Side-chain recognition between a minibinder and PhnH

A protein surface that mixes nonpolar and charged groups poses a double problem. A binder must cover the nonpolar groups closely, and it must compensate any charge that it strips of water. The site considered here, on the phosphonate C-P lyase system protein PhnH from Roseobacteraceae, is such a surface, with leucines, prolines and aromatic rings among acidic and basic side chains.

Target sequence: MRDEINPLGPDPFETQALGRAALTALAYPGRVIGCDAALAGLLRTFVPTGTRLHLDPAFEAAGVAGPDGARPVGPERATVAAAPAARAAIILPALPRGTLLHPEEGALLIVMVAGLAEAEGGPRYRVSRGAAGGRTRDLSVTGLPDGFVAARAAATADYPLGVDILLVDETTGRLAGLPRHVRLAHGEE

Starting binder, 66 residues: SNEQAEFWLEALKRDRFFEINRKLGLGPPEDDPDLAPLADPDDDPEEAADERFVDLINDQFEKEKL

In silico complex, binder last:
């Protein structure tokens, strides 16, 4: 994973590239979107001044700081949260899911994973748009804990409430999205 | 910049609100091009959504840079 710090300030084309890639990943769940994303860049892209940010302590211990002006909070108050994959199942139940009047207040959770692939390359998950016979796609994700599928299912059980998840391959910087409306299951091994 | 981050966070929230309303049948009128999805719900939403999101984001980015 690469963390580029621009000594003259953030590169505006970096933010555009990351913003577009992240939204594309959420629009095409199951796809792995080519990008060179790093956690710090994503935070600069999605955490403006005044935004409630929960940054897992492991990232702070590794020297990742929230952008200037971010409001550090516990997970229960986060607009944006970031966690390593190993802690994702633990943090999911604590995140805000929004309300019926403001479902957009559900958190974005950024999860740093060890690997992403659309085919072979790790444990497989099946992504689908629901029980109406919609399309399914396989997504391989390395590093997620055993309880992740169940924890996410609980966090998205009351649609339109929910949490949206952006998976980030910490080795390549590629992205995959798990928006709240998709179903996620363990796939064939 | 902070202005770019405000734009991208808002774009994310707008996309979530828009998609949620579509799923509930409460979405904005289909004839409001600023808020409605460009693709028919029966189309392949993964492909249509990608092109729609890219076009909308590029248009908004260019307007704000000018």

All structures and binding outcomes described here are computational predictions, and none comes from an assay. The binder lays its first helix along the site, with further contacts from its third. Each variant makes one substitution in the template, the best design up to that point.

The predicted effect of F17H on binding is neutral. In the first helix, the phenylalanine only grazes target E104, whereas histidine forms a hydrogen bond to it. Binder N2 meanwhile loses contact with target P48. The new bond may do little more than replace bonds to water, and the template stays as it is.

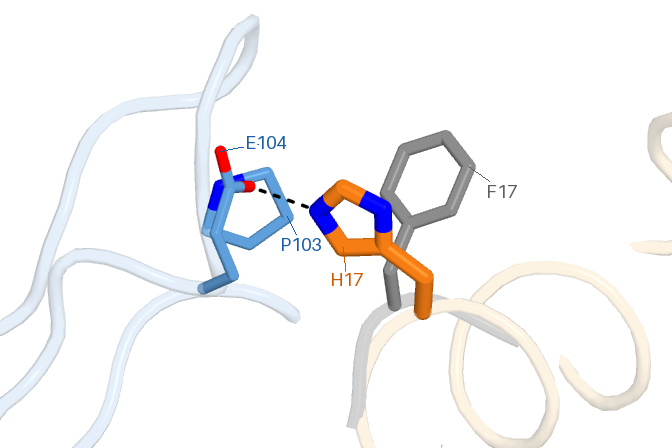
F17H near target P103 and E104, with the old side chain in gray, the new one in orange and target residues in blue. Each close-up shows one of several predicted models, with close polar atoms joined by dashes; the discussion ignores those that don't recur across predictions.

Carrying Q4W, the binder forms an interaction that is predicted to match that of the template. The glutamine, early in the first helix, rests against target P12 and T15. The tryptophan cannot be placed reliably, so its tolerance goes unexplained, and Q4 is kept.

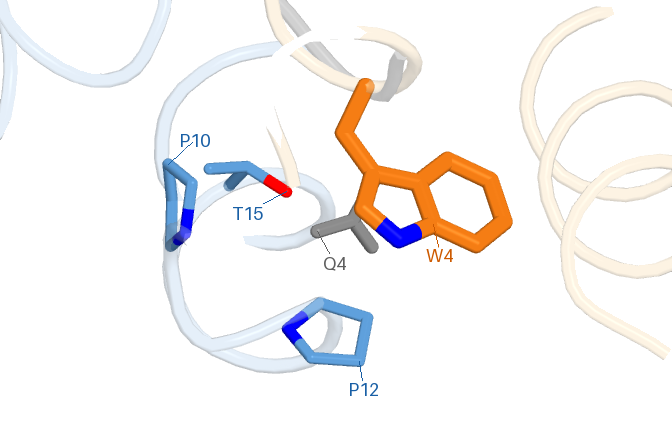
Q4W beside target P10, P12 and T15.

Were the binder to take on A5Y, the expected result would be a loss of binding. The alanine sets its methyl group against target P48. The tyrosine's position is uncertain, but a phenol ring is plausibly too large for so close an approach. Alanine stays.

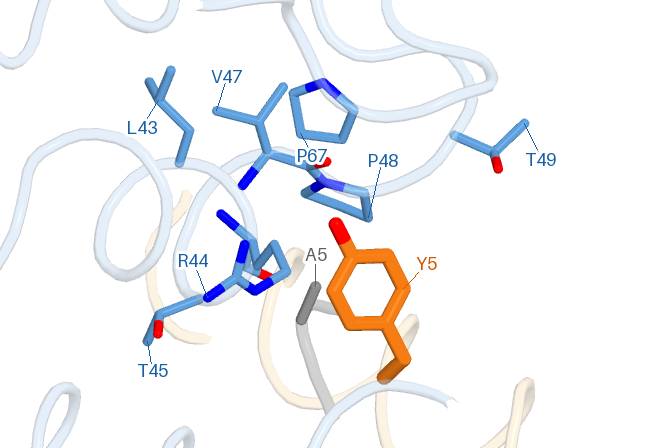
A5Y, laid onto the template's pose, near target R44, T45, V47 and P48.

F17R is, by prediction, a probable improvement. Where phenylalanine makes only glancing contact, arginine lies along target E104 and forms a salt bridge with it. Binder K13 and R16 also come against E104, and binder L9 reaches target T79. Since the histidine's hydrogen bond brings no gain, the full positive charge or longer reach of arginine likely matters. This variant becomes the template.

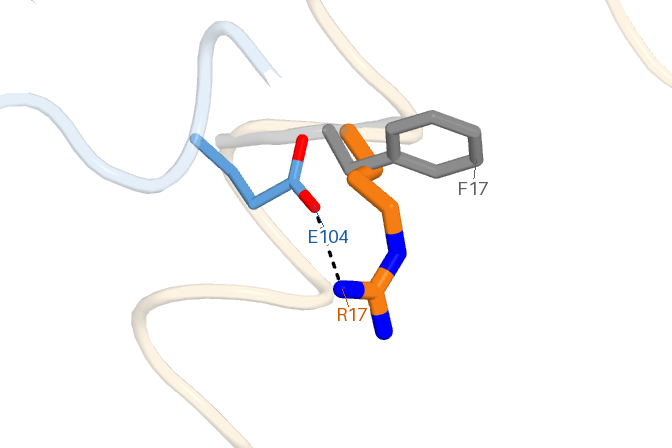
F17R beside target E104.

The computed effect of A49Y on binding is neutral. In the third helix, alanine touches target T24, while tyrosine instead meets target Y28 and adds a hydrogen bond involving the backbone. One contact seems to be traded for another of similar worth, and the substitution is not adopted.

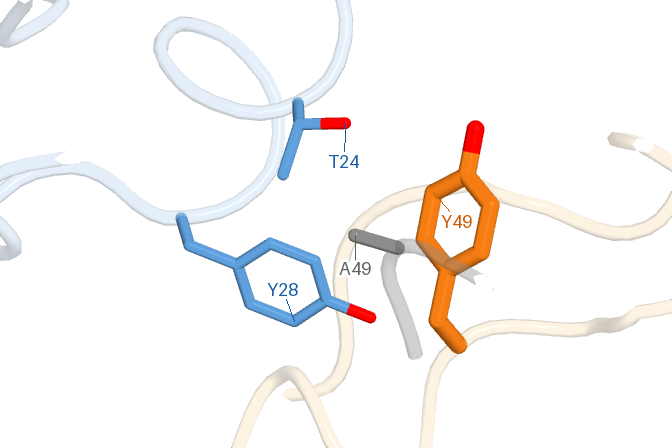
A49Y near target T24 and Y28, with the template laid onto the variant's pose.

With A5E, the binder is predicted to hold the target more weakly than the template does. The methyl group against target P48 gives way to an acidic side chain of unsettled position. Tyrosine and glutamate differ in chemistry yet both do harm, which suggests a shortage of room. A5 is retained.

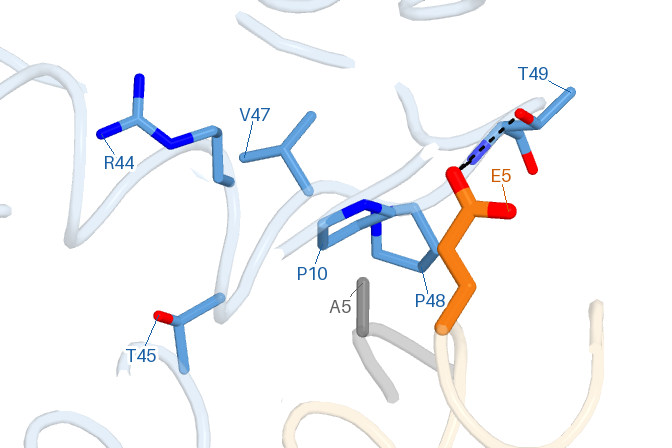
A5E among target R44, T45, V47, P48 and T49.

Were the binder to take on L12R, the predicted result would be a large loss of binding. This leucine, midway along the first helix, sits against target L23, F46 and L108. No dependable arrangement emerges for arginine, whose charge would presumably be costly to bury among these nonpolar groups. The template keeps leucine.

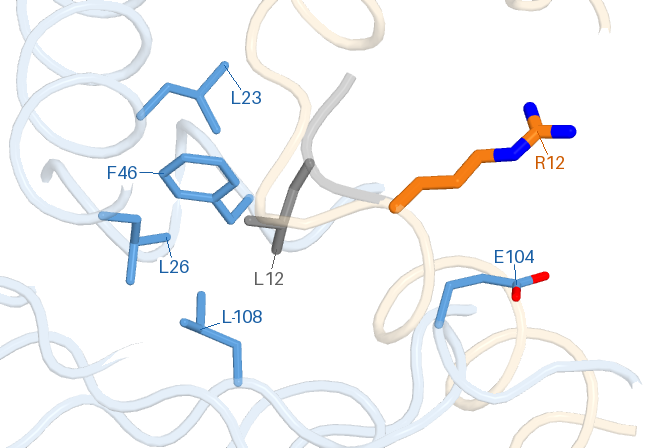
L12R, superimposed on the template's pose, with target L23, L26, F46, E104 and L108.

E19P is modelled as a probable impairment. The glutamate only brushes target Y159 and H181, so there is little direct contact to lose. The variant's geometry is uncertain, but proline lacks an amide hydrogen and may distort the first helix. It is not carried forward.

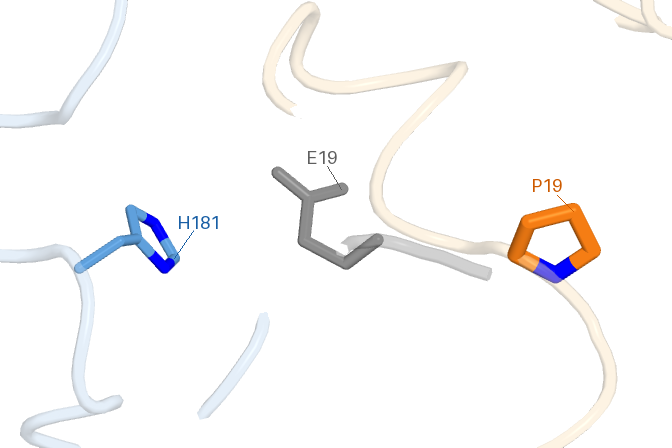
E19P, laid onto the template's pose, near target H181.

The predicted effect of I20F on binding is detrimental. Late in the first helix, isoleucine nestles against target P103, P160 and R180. Phenylalanine finds no well-defined position, perhaps because its rigid ring fits that space poorly, and the template is unchanged.

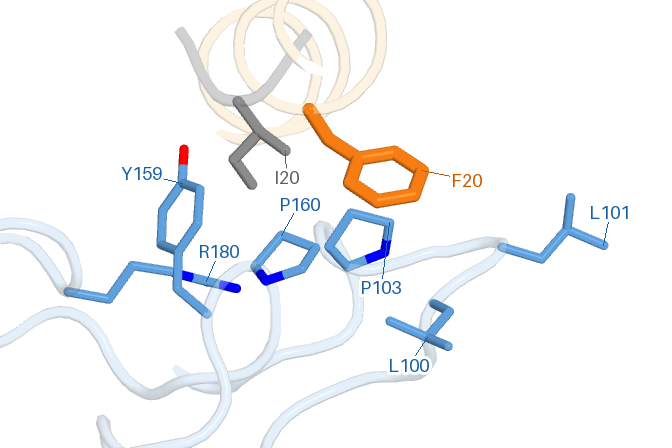
I20F among target P103, Y159, P160 and R180.

Carrying I20L, the binder forms a computed interaction weaker than the template's. Whether leucine preserves the contacts with target P103, P160 and R180 is unclear. Because even this isomer does worse, as phenylalanine does, the site appears to select for the β-branched shape of isoleucine beyond simple hydrophobicity. I20 remains.

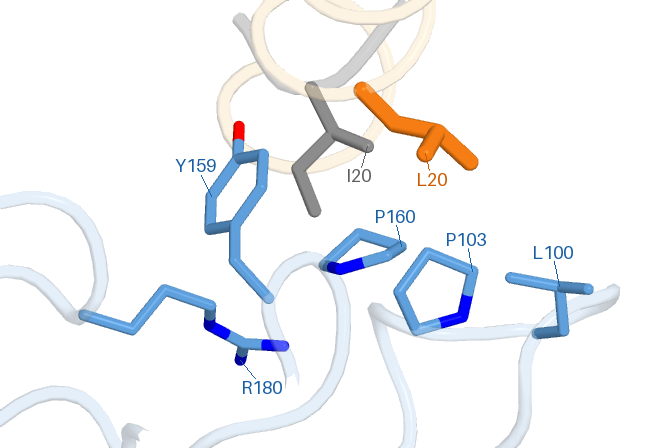
I20L with target L100, P103, Y159, P160 and R180.

Were the binder to adopt E6F, a large loss of binding would be expected. The glutamate, near the start of the first helix, leans on target P48, and the phenylalanine cannot be located with confidence. That contact alone does not explain so large a penalty. E6 is kept.

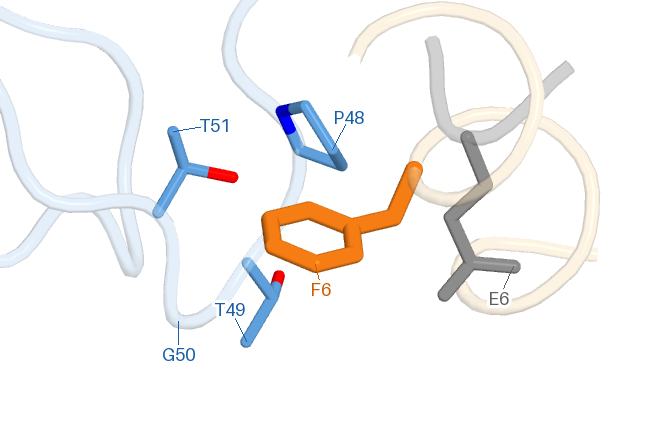
E6F, overlaid on the template's pose, beside target P48, T49, G50 and T51.

P45D is computed to be a probable improvement. The proline, in the loop before the third helix, touches target Y28 and R31, whereas aspartate makes no lasting contact. Binder K23 also comes near the like charge of target R129. These changes do not account for the gain, which might arise from altered loop flexibility or overall charge. The variant becomes the template, now carrying F17R and P45D.

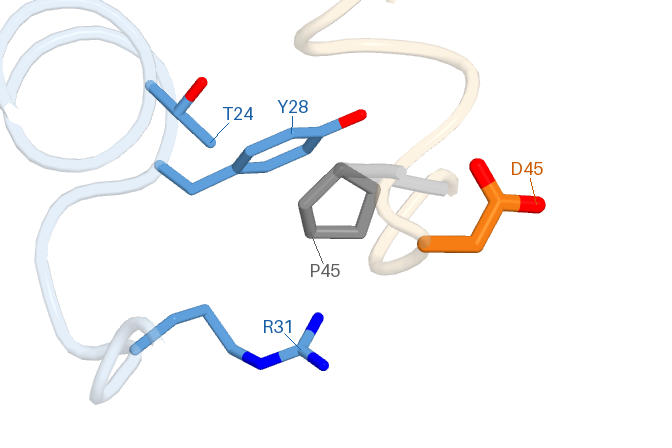
P45D near target T24, Y28 and R31.

The modelled effect of E46Y on binding is neutral. At the start of the third helix, the glutamate has no persistent partner in this template, while tyrosine lies against target T24, Y28, R31 and I33. The close approach of binder K23 to target R129 also disappears. Added contact evidently need not improve predicted affinity, and E46 stays.

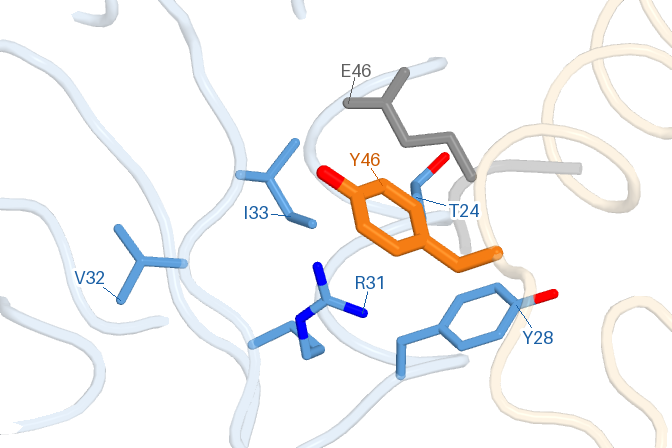
E46Y with target T24, Y28, R31, V32 and I33.

With Q4R, the binder's predicted interaction is far weaker than that of the template. Here the glutamine touches target T15 and forms a hydrogen bond to the backbone of target P12, while the placement of arginine is unresolved. Tryptophan is tolerated in an earlier template, so positive charge is a likelier cause than bulk. Glutamine is retained.

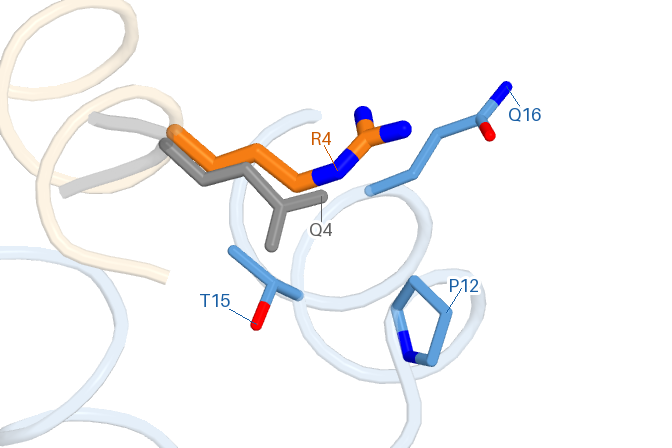
Q4R beside target P12, T15 and Q16.

Were the binder to take on W8L, the computed result would be a severe loss of binding. From the first helix, the indole spreads across target T15, Q16, G19, R20, L23, T45 and F46. Leucine has no clear position and is probably too small to span that surface. The template keeps W8.

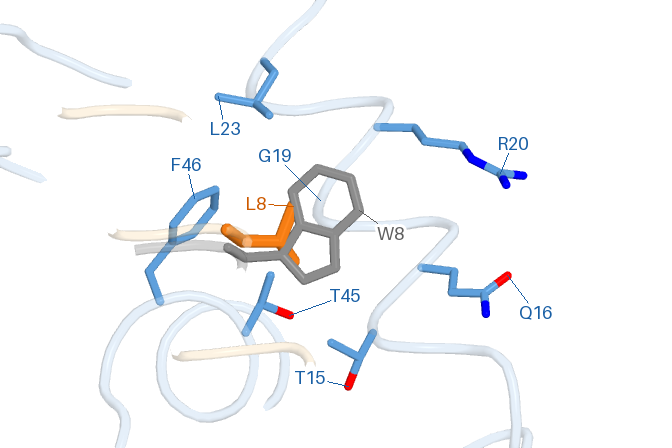
W8L among target T15, Q16, G19, R20, L23, T45 and F46.

D15F is predicted to bring a large improvement. The aspartate, in the first helix, scarcely reaches target L23, whereas phenylalanine covers target L23, L26 and A27. Replacing a carboxylate with a ring beside this nonpolar patch plausibly supplies the gain, although the binder also shifts. Binder Q4 gains a hydrogen bond to target T15, binder W8 gains one to the backbone of that threonine, and binder E47 meets target Y28. In exchange, binder L12 leaves target L23 and F46, and binder E19 no longer lies against target H181. The substitution is kept.

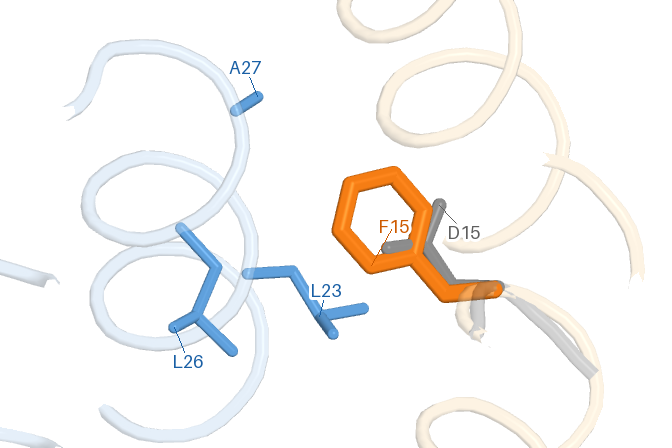
D15F beside target L23, L26 and A27.

The best design of the series carries D15F, F17R and P45D, and is predicted to bind far better than the starting binder, through a confidently modelled interface.

Final sequence: SNEQAEFWLEALKRFRRFEINRKLGLGPPEDDPDLAPLADPDDDDEEAADERFVDLINDQFEKEKL

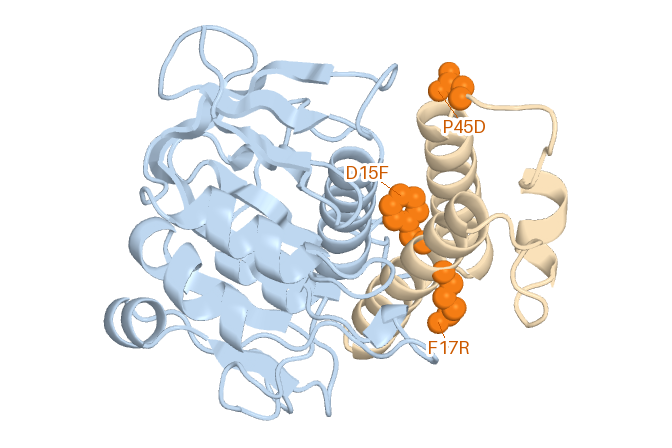
The whole final complex, with the target in pale blue, the binder in pale orange and the side chains that differ from the start as orange spheres.

The predictions favor a binder whose first helix presents a fitted nonpolar face. This means a broad aromatic ring at W8, an aliphatic chain at L12 against target L108, a ring at F15 over target L23, L26 and A27, and β-branched I20 against target P103 and P160. Near the start of that helix they favor an uncharged residue at position 4, a small one at 5, and glutamate over phenylalanine at 6.

Around this face they favor complementary charge, most clearly binder R17 opposite target E104. In the final model, binder K13 and R16 also pair with target E105 and D164, respectively, and acids of the third helix meet target R20, R129, R135 and R137, although no variant isolates these salt bridges. Aspartate is preferred to proline at binder position 45, for reasons that remain unclear. On the binder, the predictions argue against arginine at 4 or 12, added bulk at 5, a smaller side chain at 8, proline at 19, and leucine or phenylalanine at 20.